The binder covers a largely hydrophobic surface on the F subunit of a vacuolar H+-transporting two-sector ATPase from Synergistaceae. Two helical stretches of the target flank a patch of strands and loop, and the two helices of the 69-residue minibinder lie across them. The structures and binding effects described here are all inferred by computation, not observed in experiments.

Target sequence: MDIRNHKGIGALGDYESVLPFQAIGLDTVVVSSEDGDDEVLNAIRKFRTGNYAILFVTEAIYAKFRDVLDEVNDAEDLTVVPMPGIGGSMGLGMQSIRKCVERAVGMDIFAVQ

Starting binder sequence: SREEERRERFRRYISELVEYLSDLKRILNKLEEIIEKTGDEKRREKLQVFKRILQAIIEAFEEILRAFQ

Structure prediction before any mutation:
């Protein structure tokens, strides 16, 4: 345990998708894309106002709340990472990570892959 | 056989996370090469911060896979 880095890691999504993250000790909040928007927004606010460095979100939730989650990524110390859910990958998580690298480098380094 | 279908779907999901982790490791390797070649200190600092985030993401997936494989 590193006392200097006691920021948490969270996961947000449907039960089956966050279960592996819960099993390794991450803070999880179970929400469905079928839940009311307020429930999902409240969960996001919990992680924004808490002491968290990384928030994993299922791609289904990310796709539906993209504007809010992109704003968190741009304006906060919290890094939002879209990830595959139990229903399958939409490619959004990897796309988001590649965009973050491109922004940090200042150029598109993945066009040559 | 409903229970077996649930287990198979979960196995497919874990398998998908394995592929995701593999892709993350490829990105990390590329990022490390870029950091090694970057001379500008401000740019290097930004890349190091992202590298730490990516390493934490990879460690989380590795822990998941150890628990479920």
């Amino acid at each position: 345990m590193d006392i200097r880095n006691h920021k948490g890691i969270g996961a947000l999504g449907d039960y089956e998708s966050v279960l592996p993250f819960q099993a390794i000790g991450l803070d999880t909040v179970v929400v469905s894309s079928e839940d009311g928007d307020d429930e999902v927004l409240n969960a996001i606010r919990k992680f924004r106002t808490g002491n968290y460095a990384i928030l994993f979100v299922t791609e289904a939730i990310y796709a539906k709340f993209r504007d809010v989650l992109d704003e968190v990524n741009d304006a906060e110390d919290l890094t939002v990472v879209p990830m595959p859910g139990i229903g399958g990958s939409m490619g959004l998580g990897m796309q988001s990570i590649r965009k973050c690298v491109e922004r940090a480098v200042g150029m598109d380094i993945f066009a040559v892959q | 056989s409903r229970e077996e279908e649930r287990r198979e779907r979960f196995r497919r999901y874990i398998s998908e996370l394995v592929e995701y982790l593999s892709d993350l490791k490829r990105i990390l390797n590329k990022l490390e090469e870029i950091i090694e070649k970057t001379g500008d200190e401000k740019r290097r600092e930004k890349l190091q911060v992202f590298k730490r985030i990516l390493q934490a993401i990879i460690e989380a997936f590795e822990e998941i896979l150890r628990a479920f494989q």

The binder's first helix runs from target E16 and P20, along the P82 to G88 segment, to M94, I97 and F110. Its second helix returns from target A104 and V105, over the strand residues F56 and V81, to F21 and I24. Each variant is compared with the reference, the best design so far, which is initially the starting binder.

## Position 64, tyrosine

I64->Y is strongly disfavored by the calculation. In the reference, I64 sits near the end of helix 2, against target P20, F21 and I24. The variant cannot be placed reliably on the target, so its contacts are unknown, but a long, rigid phenol is probably too much for this space.

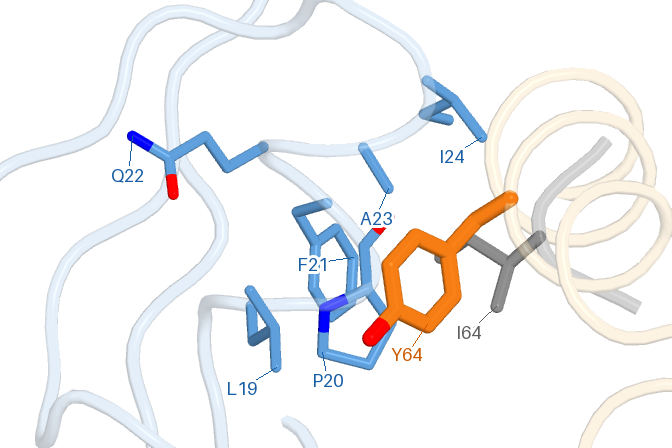
I64->Y overlaid on the reference pose near target P20, F21 and I24, with the old side chain gray, the new one orange and target residues blue. Only one of the repeated predictions is pictured each time, with dashes for its possible hydrogen bonds; only those that persist from model to model count as bonds in the text.

## Position 61, glutamine

F61->Q gives a predicted loss. One turn earlier on helix 2, F61 meets the target's F21 and F56 in an aromatic cluster. No dependable pose emerges with glutamine, whose amide would presumably give up water there without finding a polar partner.

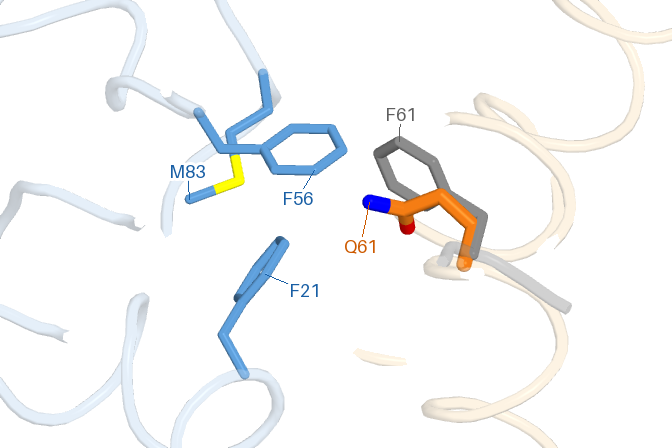
F61->Q with target F21, F56 and M83.

## Position 24, valine

With L24->V, the modelled interface improves greatly. L24, on helix 1, rests against target M94, whereas the shorter valine only grazes M94 and I97. Lighter contact does not by itself explain a gain, though less bulk may let the surrounding helix settle better. This variant becomes the reference.

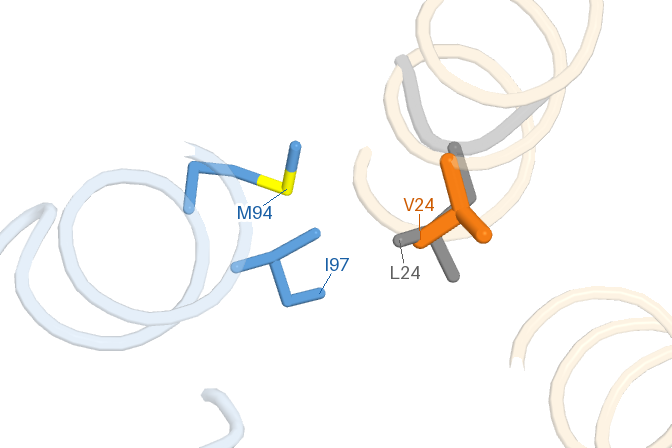
L24->V beside target M94 and I97.

## Position 43, leucine

R43->L is predicted to be very harmful. Early in helix 2, arginine and leucine alike just brush target A104 and V105, while binder I34 loses its contact with V105. These small changes hardly account for the result. The charge may matter at this interface edge, where a side chain is likely to remain partly in water.

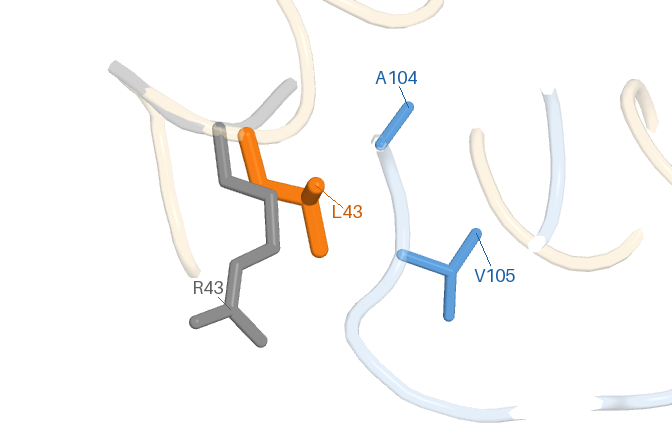
R43->L beside target A104 and V105.

## Position 14, threonine

The predicted effect of I14->T is strongly negative. I14, on helix 1, makes only a glancing contact with target P20, yet the variant has no trustworthy pose. One possibility is that isoleucine supports the binder's own fold, which a smaller, polar residue with modest helix propensity would do less well.

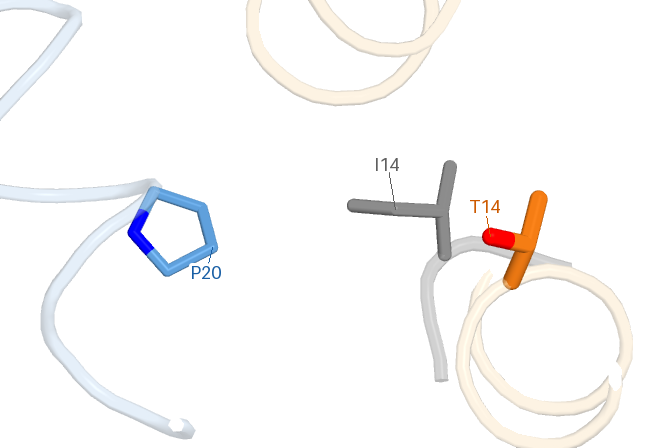
I14->T near target P20.

## Position 43, phenylalanine

R43->F produces a large predicted loss. The ring lies more fully against target A104 and V105 than arginine does, so extra nonpolar contact is evidently not enough. Together with the leucine variant, this suggests that the position needs arginine's charge or hydrogen-bonding capacity.

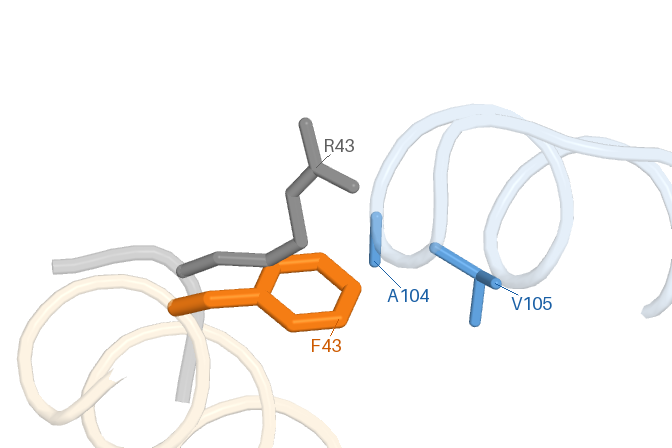
R43->F with target A104 and V105.

## Position 50, valine

F50->V is favored by the calculation. Valine keeps the contacts that this helix 2 position makes with target C100 and V101. Elsewhere, binder R43 gains a hydrogen bond to the backbone of target A104, while binder K30 and I53 lose their contacts with target F110 and I54, respectively. Removing the ring may let this end of the helix seat closer. V50 joins V24 in the reference.

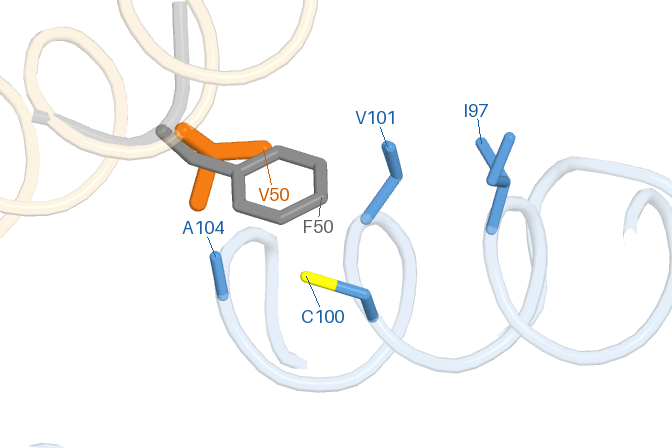
F50->V facing target I97, C100, V101 and A104.

## Position 57, valine

I57->V is predicted to be harmless, with no clear gain. Both side chains reach from the middle of helix 2 to target F56 and V81, so the strand surface seems adequately covered with one carbon fewer. The reference keeps I57.

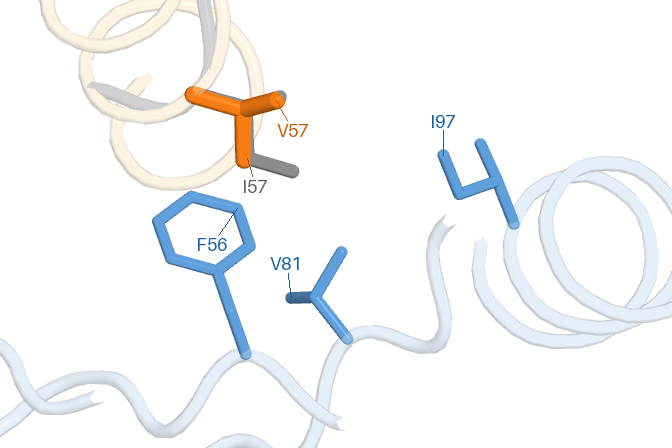
I57->V with target F56, V81 and I97.

## Position 20, arginine

With Y20->R, the modelled interface deteriorates sharply. Y20, on helix 1, lies among target M83, P84, G93 and M94 and hydrogen-bonds to the backbone of P82. Arginine retains only P84 and M94. Binder L17 and V50 pick up contacts with target P84 and A104, respectively, but R43 loses its backbone hydrogen bond. A flexible, charged chain is probably a poor replacement for a ring in this mostly nonpolar recess.

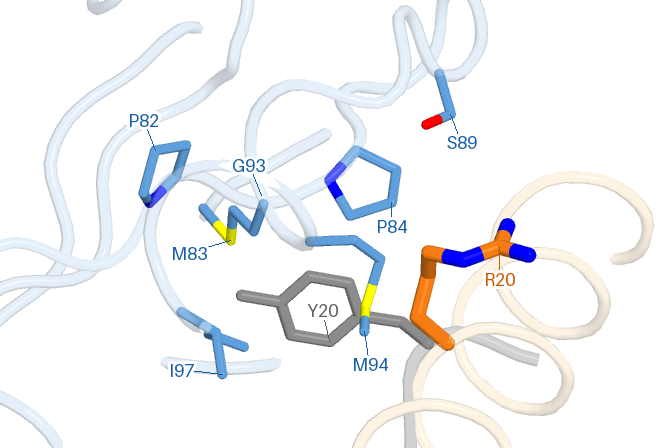
Y20->R among target P82, M83, P84, G93 and M94.

## Position 52, glutamate

R52->E leaves the prediction essentially unchanged. R52, on helix 2, leans on target I3, and glutamate merely skims M1 and I3. Tolerance of a charge reversal suggests that this contact with the target's N-terminus is peripheral. R52 stays.

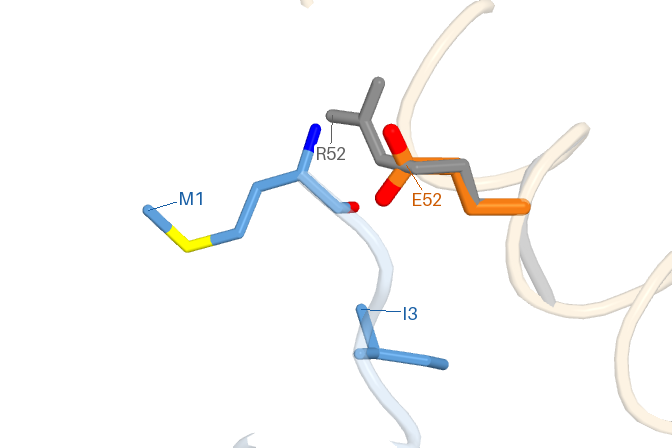
R52->E near target M1 and I3.

## Position 63, proline

The predicted effect of E63->P is negative. In the reference, E63 forms a salt bridge with target R4 and lies against I24. Proline loses the bridge and scarcely reaches I24. Binder Y20 and F61 gain contacts with target I97 and M83, respectively, while V24 loses its contact with M94 and R43 its hydrogen bond. Proline also removes a backbone NH from helix 2, so distortion may matter as much as the lost charge.

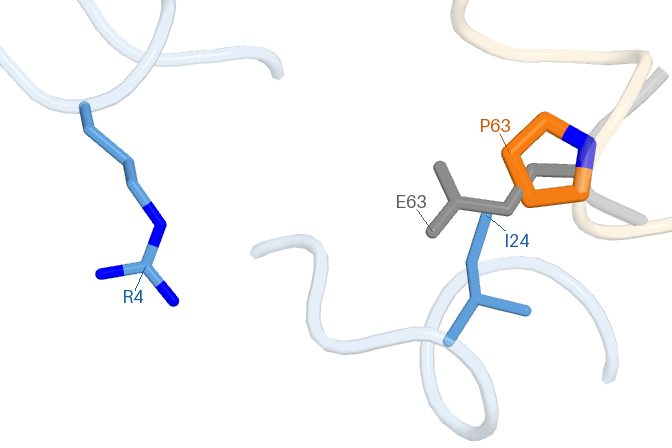
E63->P with target R4 and I24.

## Position 20, phenylalanine

Y20->F brings a predicted gain. Removing the hydroxyl sacrifices the hydrogen bond to target P82, but the ring keeps M83, P84, G93 and M94 and adds I97, although binder V24 loses its contact with M94. Read alongside the arginine variant, this suggests that the recess values the nonpolar ring, and that the hydrogen bond may not repay the cost of burying a hydroxyl. F20 is carried forward with V24 and V50.

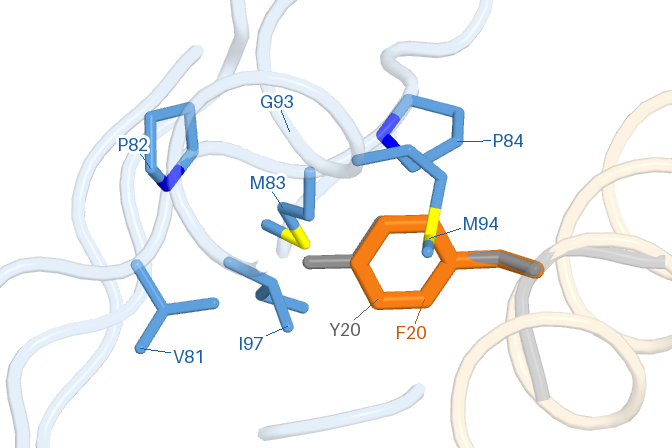
Y20->F among target P82, M83, P84, G93, M94 and I97.

## Position 64, valine

I64->V is neutral in the calculation. Valine preserves the contacts with target P20, F21 and I24. Binder L17 gains a contact with target F21 and binder F61 one with M83, while Y13 loses P20. Given the tyrosine result, this site appears to suit compact aliphatic side chains. I64 is retained.

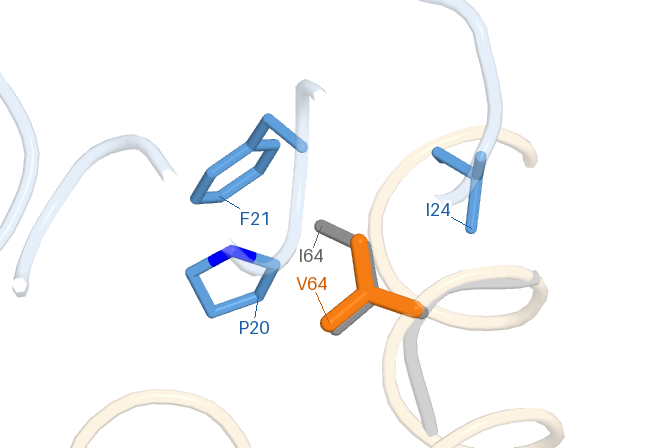
I64->V against target P20, F21 and I24.

## Position 13, serine

Y13->S is strongly disfavored in the prediction. From helix 1, Y13 spans target S17, P20, P84, G85 and I86 and hydrogen-bonds to the backbones of S17 and P84. The serine variant yields no reliable arrangement on the target, plausibly because so short a side chain cannot bridge the helix and loop.

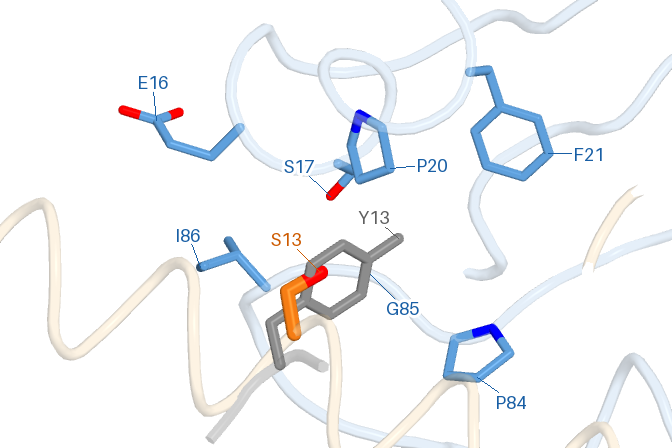
Y13->S between target S17 and P20 and the loop P84 to I86.

## Position 13, phenylalanine

Y13->F has little predicted effect. The ring still meets target S17, P20, G85 and I86, although both hydrogen bonds and the P84 contact disappear. This points to the missing ring as serine's main problem, with the hydrogen bonds contributing little on balance. The reference keeps Y13.

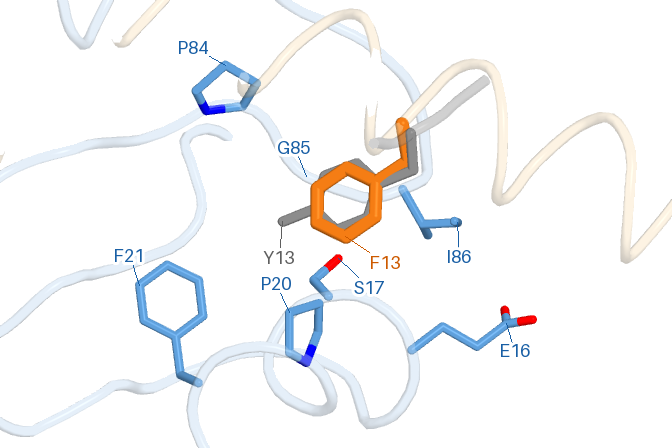
Y13->F with target S17, P20, P84, G85 and I86.

## Position 57, asparagine

I57->N leads to a large predicted loss. Isoleucine covers target F56 and V81, and with asparagine the binder's placement becomes uncertain. Since the similarly sized valine is tolerated, polarity is the likely cause: these hydrophobic side chains offer an amide nothing to hydrogen-bond with.

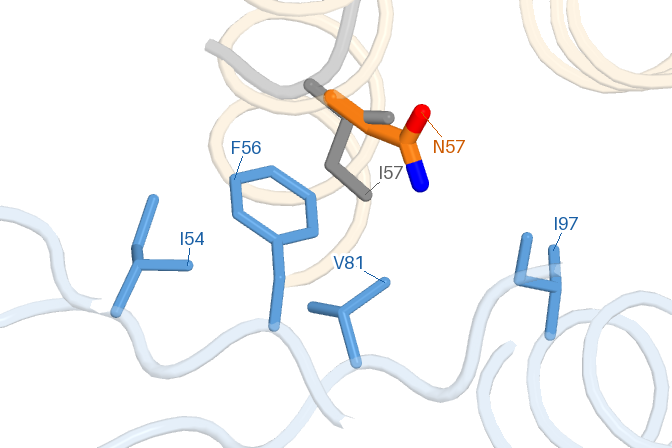
I57->N facing target I54, F56, V81 and I97.

## Position 17, histidine

L17->H is predicted to be highly harmful. In the current reference, L17 on helix 1 lightly touches target P84, whereas histidine makes a similarly faint contact with F21. Binder Y13 loses its packing against P84, and R43 its hydrogen bond to A104. A polar ring here may disturb how the whole binder sits, which the position's sparse direct contacts would not lead one to expect.

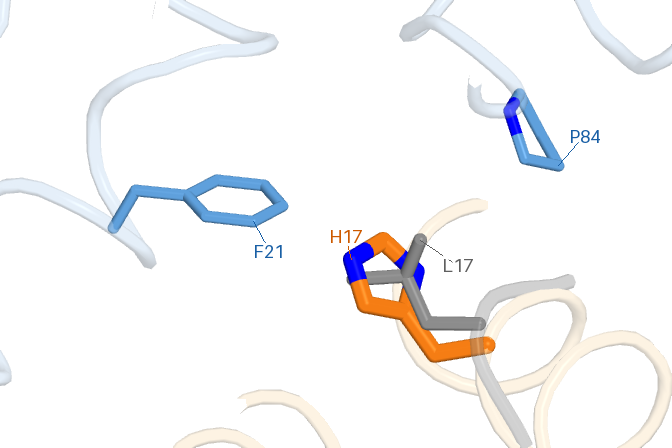
L17->H near target F21 and P84.

## What the predictions favor

The best design combines L24->V, F50->V and Y20->F, and its confidently modelled interface is predicted to be far better than the starting one.

Final binder sequence: SREEERRERFRRYISELVEFLSDVKRILNKLEEIIEKTGDEKRREKLQVVKRILQAIIEAFEEILRAFQ

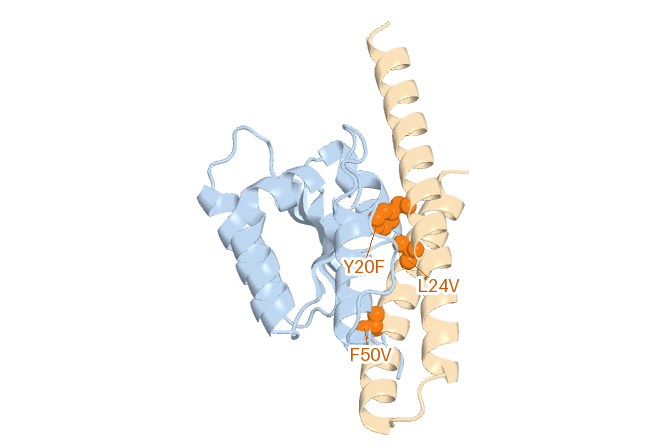
The final complex, with the target pale blue, the binder pale orange and the substituted side chains F20, V24 and V50 as orange spheres.

The predictions favor aromatic rings at three binder positions: tyrosine or phenylalanine at 13, between target S17 and the P84 to I86 loop; phenylalanine at 20, among target M83, P84, M94 and I97; and phenylalanine at 61, against target F21 and F56. Isoleucine or valine serves at 57, over the strands, and at 64, against target P20, F21 and I24. At 24 and 50, which face the target helix running from M94 to V101, valine is preferred to the larger starting residues.

At the edge, the calculation favors arginine at 43, which in the final model hydrogen-bonds to the backbones of target A104 and V105, and it accepts either charge at 52. Binder I14 and L17 are worth keeping despite their slight contact with the target. The changes to avoid, by these predictions, are polar or charged replacements at 14, 17, 20, 57 and 61, loss of the ring at 13, a bulky ring at 64, hydrophobic replacements at 43, and proline at 63.